# A nanobody against a mixed polar and hydrophobic surface

The site on this target, a carboxypeptidase regulatory-like domain-containing protein from Pseudomonadota, posed a problem of mixed chemistry. Hydrophobic side chains lay among charged ones on its strands and loops, so a binder had to cover the first kind without stripping water from the second and leaving them unpaired.

The target sequence was: MSHACRLLPRGFFAALALAASAHASAVGPDAAAPEVRFQHEIAYVSGGVGSDERDAMRAMARRFNVRLNVVSASTGEALSDVDVSVADDRGKLRLRVRTEGPLLYMRLPRGHYQITVAYRGAMQTVNVSAGAQPVDAVVRLRTEPGPDEWLLCQRGCPRAGARPTAR

The starting nanobody (VHH), 121 residues long, was: EVQLLESGGGEVQPGGSLRLSCAASGFIFSDRNVHWYRQAPGKQREWVSTIDSGGMTYYASSVKGRFTISRDNAKNTLYLQMSSLRAEDTAVYYCAKGEDEDDIDGQTYYWGQGTLVTVKP

Predicted starting complex, target first:
């Protein structure tokens, strides 16, 4: 019988929920500092571009039980602007974020999750079990099938060695 | 119906302390994350702090080390202990609870009426 809370805009701010949560402060930390955000009541933070952000992420790490680092499978380079989706074992999407650095830390309720990572057409799915002990995962994303095998020759690859599909 | 009622605001000098309270009803308080937000005059509402249902606490960088969030599940009450207050902490402080079954693209919050904190220069 307490449905009125949902429909009544007491509620005047309930209609602005998006604005409030979306603007947890565009300036709250000084510009580049990573900030904790919430989506469907899941705490998360992304960052790690540069040493200051890496230090800030490290200082927060113990609060998160699933901690991802996304890198290129072929080069090992850290990737950012990666699309990450987290679904629970019932298939419900619990988190969908675009990373702001190579690190994404999440506080997931105890359970099993499928995490899908997508970047520039490449996609990879990993399964994790969230619980009291943190899980540190390096996701090695195959961003370009084959072509980056030559990337070590950044100036026009030599002949033969330019066959990125040799693997 | 979800109700959130803040109290404890007032005037304080810089460096002073205040303790805000939020009385909650209309939902199972112990099962939910609860949040503090604030809105300074002419600014957008900003996140301050959260305590999750398991008791883990989170703080905006601007308040970390100065503010302490806590909850008393037996009293259905959320608290914010503020210390080392500064002029930029002047704002209306809101208690908030998120809706659990929102769409992936949206997050709806229930808000209290707010309590004013003024830090006089």

All structures and outcomes here were inferred from computational predictions, not measured. Residues were numbered sequentially along each chain, not by an antibody scheme. Every change was made in the binder, on the running best, which at first was the starting design.

## CDR3 and its stem

In simulations of the complex, the G98→K mutant was predicted to bind far less favorably than the running best. G98, at the base of CDR3, had only grazed target E41, and the lysine mutant could not be placed reliably. Burying a charge here may have been costly, even with a glutamate nearby.

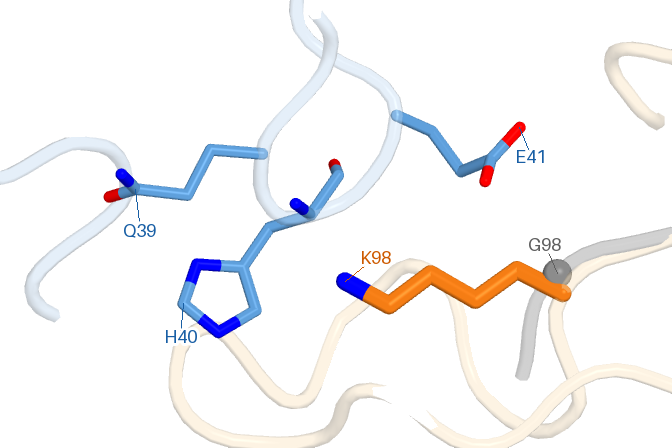
G98→K is overlaid on the earlier pose near target Q39, H40 and E41, with old side chains gray, new ones orange and target residues blue. Throughout, dashed lines are the polar contacts of just the one model drawn; the text counts only contacts that most of the models share.

With D105→Y/G106→S in place, the binder was predicted to underperform the running best. In CDR3, D105 had lacked a steady partner and G106 had just brushed target H40. The mutant had no dependable pose, and such sparse contacts did not explain the loss.

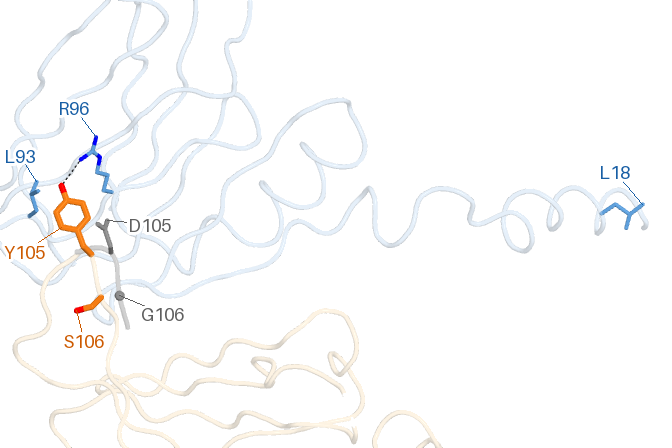
D105→Y/G106→S is shown with target L18, L93 and R96.

The Y109→G mutant's computed affinity sank far below that of the running best. This CDR3 tyrosine had met target F38 and E41 only lightly, yet without it the model found no convincing complex. The ring may have supported the loop, a job that flexible glycine could not do.

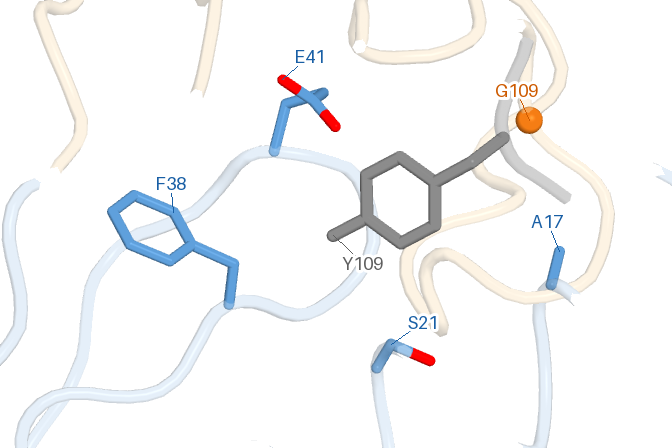
Y109→G is overlaid on the earlier pose beside target A17, S21, F38 and E41.

## CDR2 and the flanks of CDR3

D52→Y gave a worse predicted binder than the running best. The CDR2 aspartate had been in marginal contact with target R107, and the mutant's placement was uncertain. A small acid plausibly suited that positive neighbor better than a bulky, neutral ring.

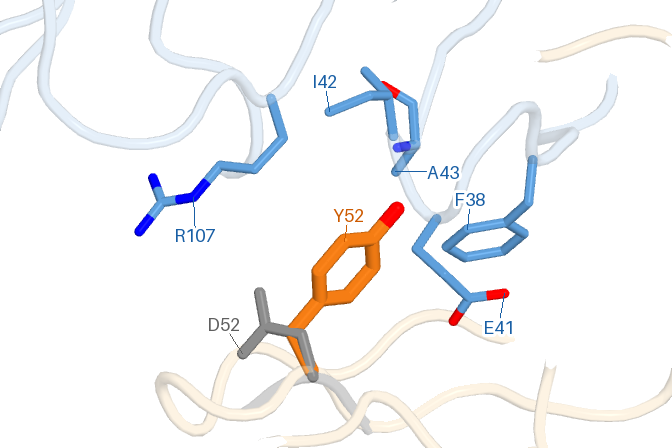
D52→Y is overlaid on the earlier pose near target F38, E41 and R107.

When Y58→H/Y109→F was introduced, the computed verdict was a large impairment. Y58 in CDR2 had nestled against target V36, F38, A43, R63 and F64, whereas Y109 had been peripheral. No reliable pose remained. The smaller, more polar histidine may have covered that largely hydrophobic patch poorly, but the hydroxyl lost from binder position 109 could also have mattered.

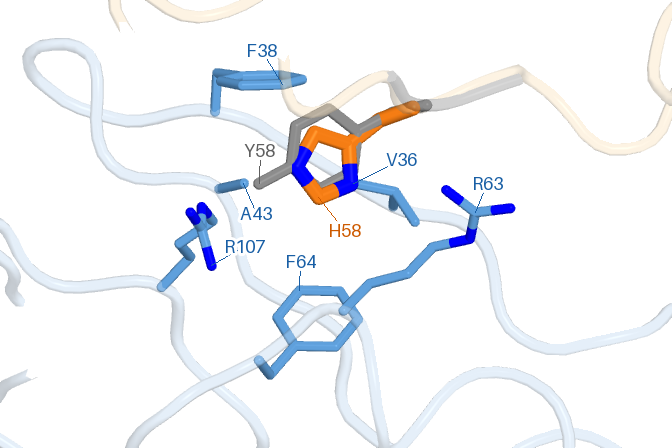
Y58→H is shown among target V36, F38, A43, R63, F64 and R107.

In the modelled complex, the T108→V mutant bound about as favorably as the running best. Neither threonine nor the similarly shaped valine held a steady target contact from this CDR3 position. The pose shifted, but the change was not kept.

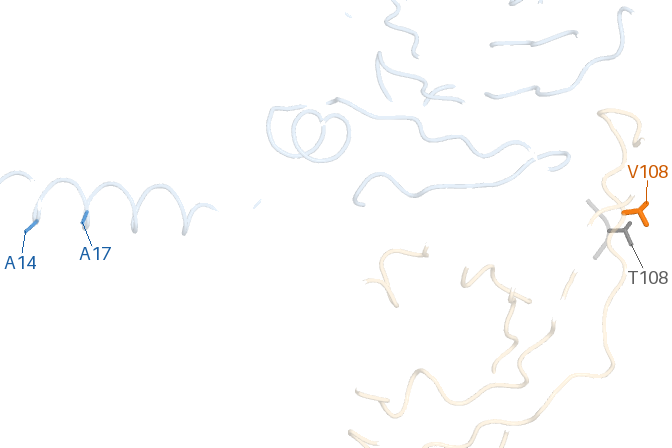
T108→V is shown with target A14 and A17.

Carrying G98→L/Y109→L, the binder was expected to fall far short of the running best. Both original residues had skimmed target E41, and Y109 also target F38. The mutant could not be positioned with confidence. Losing the tyrosine had already been costly alone, so this result said little about a hydrophobic side chain at binder position 98.

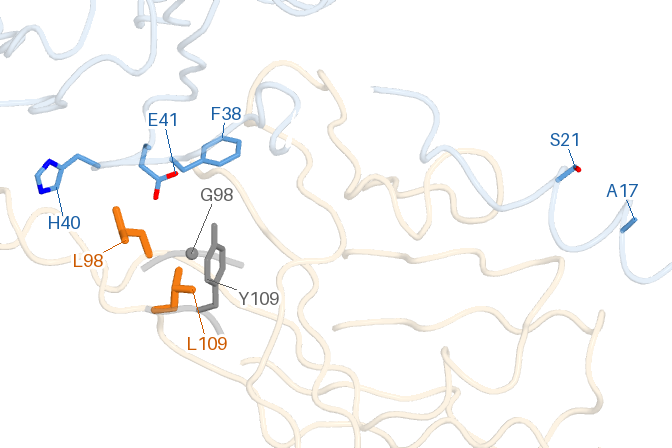
G98→L/Y109→L is shown near target F38, H40 and E41.

Predicted affinity for T57→V/Y109→D dropped below that of the running best. T57 in CDR2 had hydrogen-bonded to target R63 through its backbone, which valine could in principle also do, though no trustworthy pose showed whether it did. The new aspartate replaced a ring with negative charge near target E41, another possible cost.

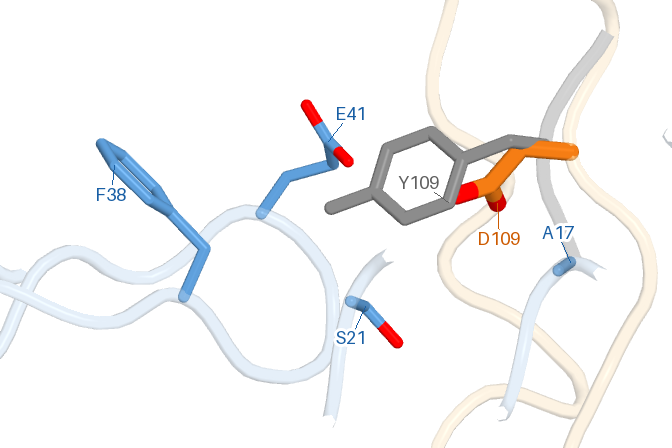
Y109→D is overlaid on the earlier pose beside target A17, S21, F38 and E41.

E99→R/D105→G was computed to be a worse binder. Neither CDR3 acid had held a lasting target contact, and the mutant's pose was unresolved, so contacts offered no explanation. Altered loop charge or flexibility may have been responsible.

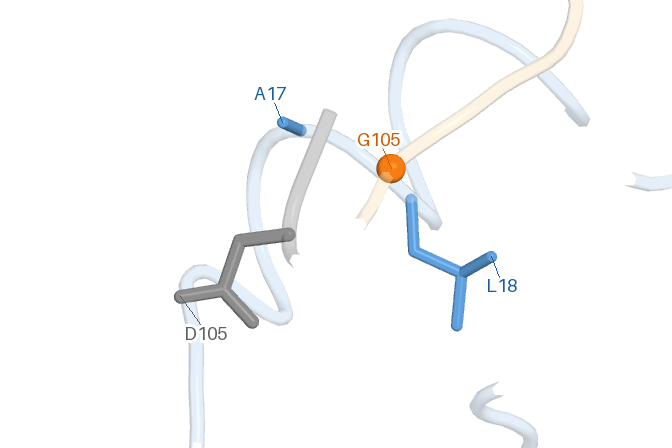
D105→G is shown with target A17 and L18.

For Y59→R/Y110→F, the prediction was severely impaired binding. Neither Y59 in CDR2 nor Y110 in CDR3 had engaged the target consistently, yet the mutant yielded no credible complex. An indirect effect on the binder's shape was possible, but neither change was tested alone.

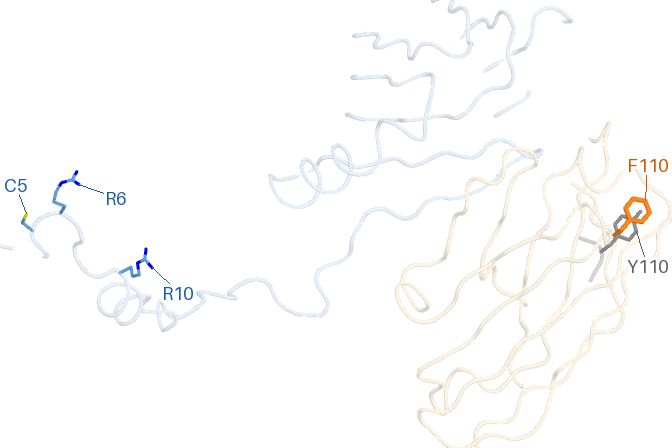
Y110→F is shown with target C5, R6 and R10.

The D100→A/E101→G mutant was predicted to bind less favorably than the running best. Binder E101 had formed a salt bridge with target K92, which D100 also touched faintly. Removing both CDR3 carboxylates left the pose uncertain and presumably forfeited that attraction. The starting design remained the running best.

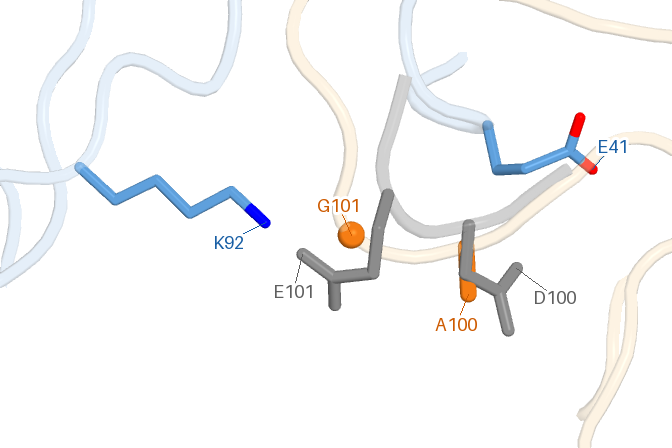
D100→A/E101→G is overlaid on the earlier pose near target E41 and K92.

## CDR1 and CDR2 around target F38

With N33→L in place, the binder was predicted to outperform the running best by a wide margin. The CDR1 asparagine had hydrogen-bonded to both the side chain and the backbone of target E41. Leucine instead packed against target F38 and E41, and hydrogen-bonded to E41 through its own backbone. Covering the phenyl ring and the glutamate's carbon stem was apparently worth more than the amide's bonds.

The pose also shifted, and binder R32 gained packing and a salt bridge with target E41, giving that charge a new partner. Binder H35 lost its hydrogen bond to target E41, binder W47 its contact with target V36, and binder E101 its salt bridge to target K92. This mutant became the running best.

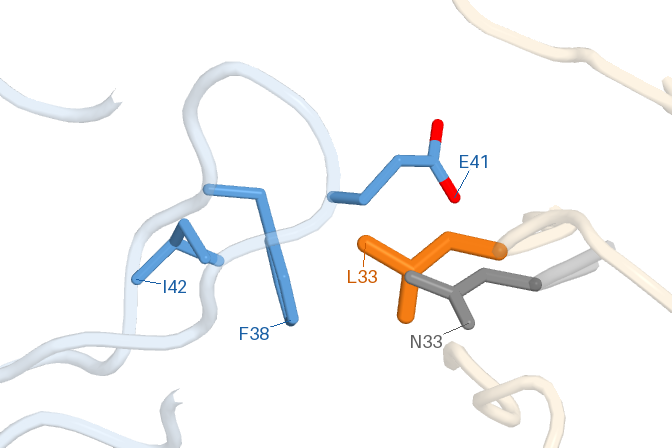
N33→L is shown with target F38, E41 and I42.

The M56→I/Y58→W mutant's modelled affinity rose above that of the running best. Isoleucine rested on target R63 and R107, as methionine had. Tryptophan kept the tyrosine's contacts with target V36, A43, R63 and F64, while exchanging F38 for R107. Elsewhere, binder W47 regained target V36 and binder I104 picked up target R94. The broad indole may have suited a hydrophobic patch bordered by arginines, although its contribution could not be separated from the isoleucine's. Both changes were carried forward.

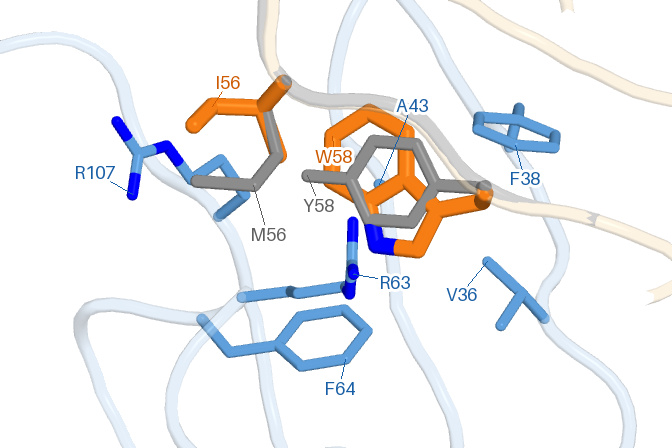
M56→I/Y58→W is shown with target V36, F38, A43, R63, F64 and R107, the old binder overlaid on the new pose.

L33→D/D102→I produced a far worse predicted binder. L33 had lain against target F38 and E41, while D102 in CDR3 had scarcely reached target H40. The mutant had no reliable placement. An aspartate facing a phenyl ring and another acid was the likelier culprit, though the pairing left that unproven.

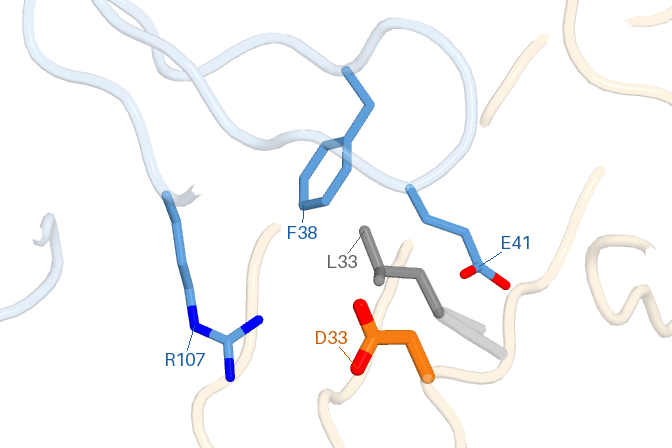
L33→D is shown with target F38, E41 and R107.

Once R32→K/L33→I was introduced, the computed verdict was a large loss of binding. Isoleucine preserved leucine's packing partners and backbone hydrogen bond. Lysine, however, hardly reached target E41, losing arginine's packing and salt bridge, and binder D100 now sat close to that like-charged glutamate. Poorer charge pairing was a reasonable explanation, although isoleucine's different branching could have contributed.

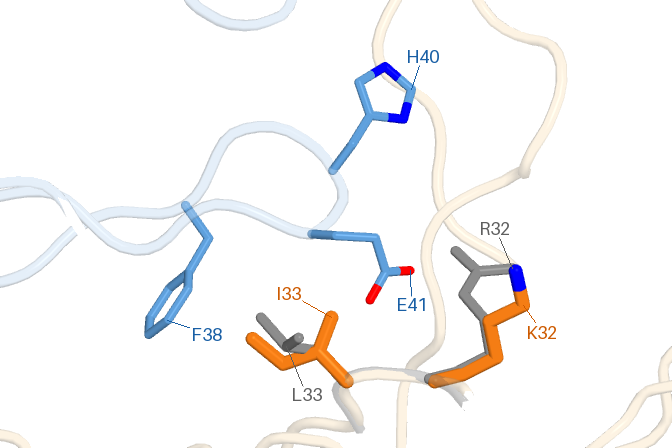
R32→K/L33→I is shown with target F38, H40 and E41, the old binder overlaid on the new pose.

## Target H40 and the neighboring hydrophobic patch

In simulations of the complex, the G98→I/G106→V mutant was predicted to bind more favorably than the running best. Neither glycine had a steady target contact in that design. I98 now packed against target H40, and the V106 backbone hydrogen-bonded to it. As the pose shifted, another backbone bond to that histidine passed from binder D103 to E101. The branched side chains may have stiffened CDR3 around it, and isoleucine supplied bulk without the charge of the lysine tried earlier. Both changes were kept, with the credit shared.

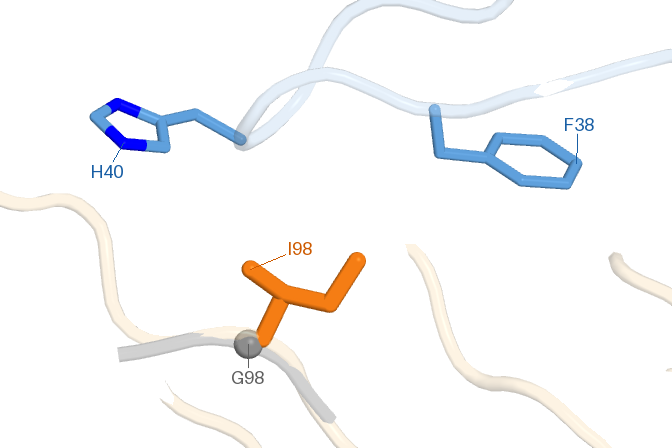
G98→I is shown with target F38 and H40, the old binder overlaid on the new pose.

With W58→F/I98→M in place, the binder was predicted to underperform the running best by a long way. Phenylalanine retained tryptophan's partners and added target F38, while methionine still lay against target H40. Yet the pose moved, and hydrogen bonds vanished between binder T57 and target R63, and from binder V106 and Q107 to target H40. The shapes of the replaced side chains may have helped align those bonds. Neither change was kept.

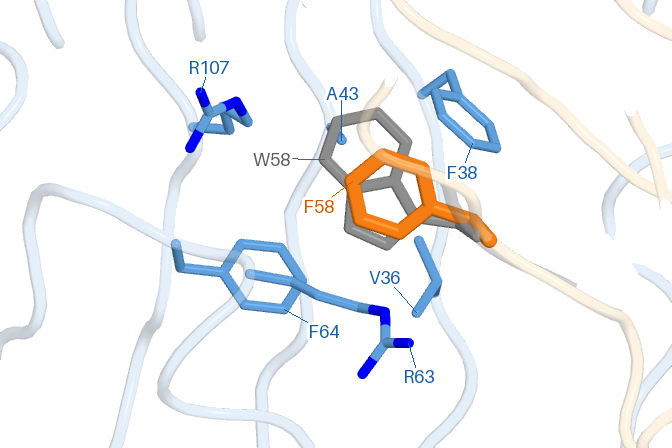
W58→F is shown among target V36, F38, A43, R63, F64 and R107.

## The interface as a whole

The best design overall combined N33→L/M56→I/Y58→W/G98→I/G106→V. It was predicted to bind far better than the start, with a confidently modelled interface.

Its sequence was: EVQLLESGGGEVQPGGSLRLSCAASGFIFSDRLVHWYRQAPGKQREWVSTIDSGGITWYASSVKGRFTISRDNAKNTLYLQMSSLRAEDTAVYYCAKIEDEDDIDVQTYYWGQGTLVTVKP

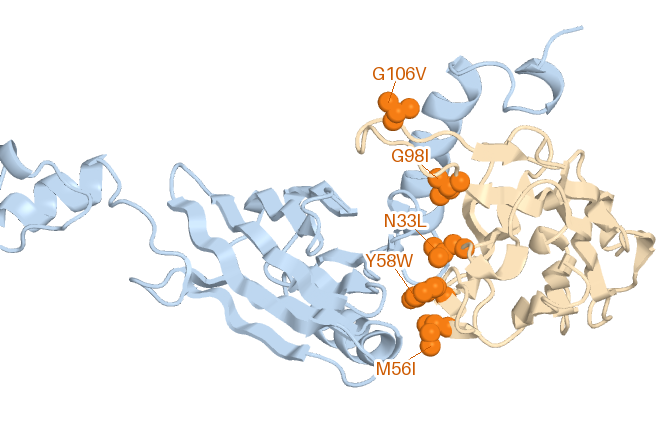
The whole final complex is shown with the target pale blue, the binder pale orange and the side chains that differ from the start as orange spheres.

The predictions favored hydrophobic packing bordered by matched charges. In CDR1, this meant leucine at 33 against target F38 and E41, with arginine at 32 beside that glutamate. In CDR2, it meant isoleucine at 56 together with tryptophan at 58, covering target R63, R107 and the adjoining hydrophobic patch, while binder T57 hydrogen-bonded to the first arginine and binder D52 formed a salt bridge with the second.

In CDR3, they favored branched hydrophobic residues at 98 and 106, with hydrogen bonds from binder E101, V106 and Q107 converging on target H40. Binder I104 lay across target Q39, H40 and L93 through R96, and the binder's acids at 100 and 105 paired with target K92 and R96, respectively.

The predictions disfavored lysine at binder position 98, tyrosine at 52 and removal of the ring at 109. On the less direct evidence of paired changes, they also argued against an acid at 33, smaller rings at 58 and stripping the acids from 100 and 101. Even conservative swaps at 32 and 33, or at 58 and 98, were best avoided, since touching the same target residues did not guarantee that the surrounding polar bonds survived.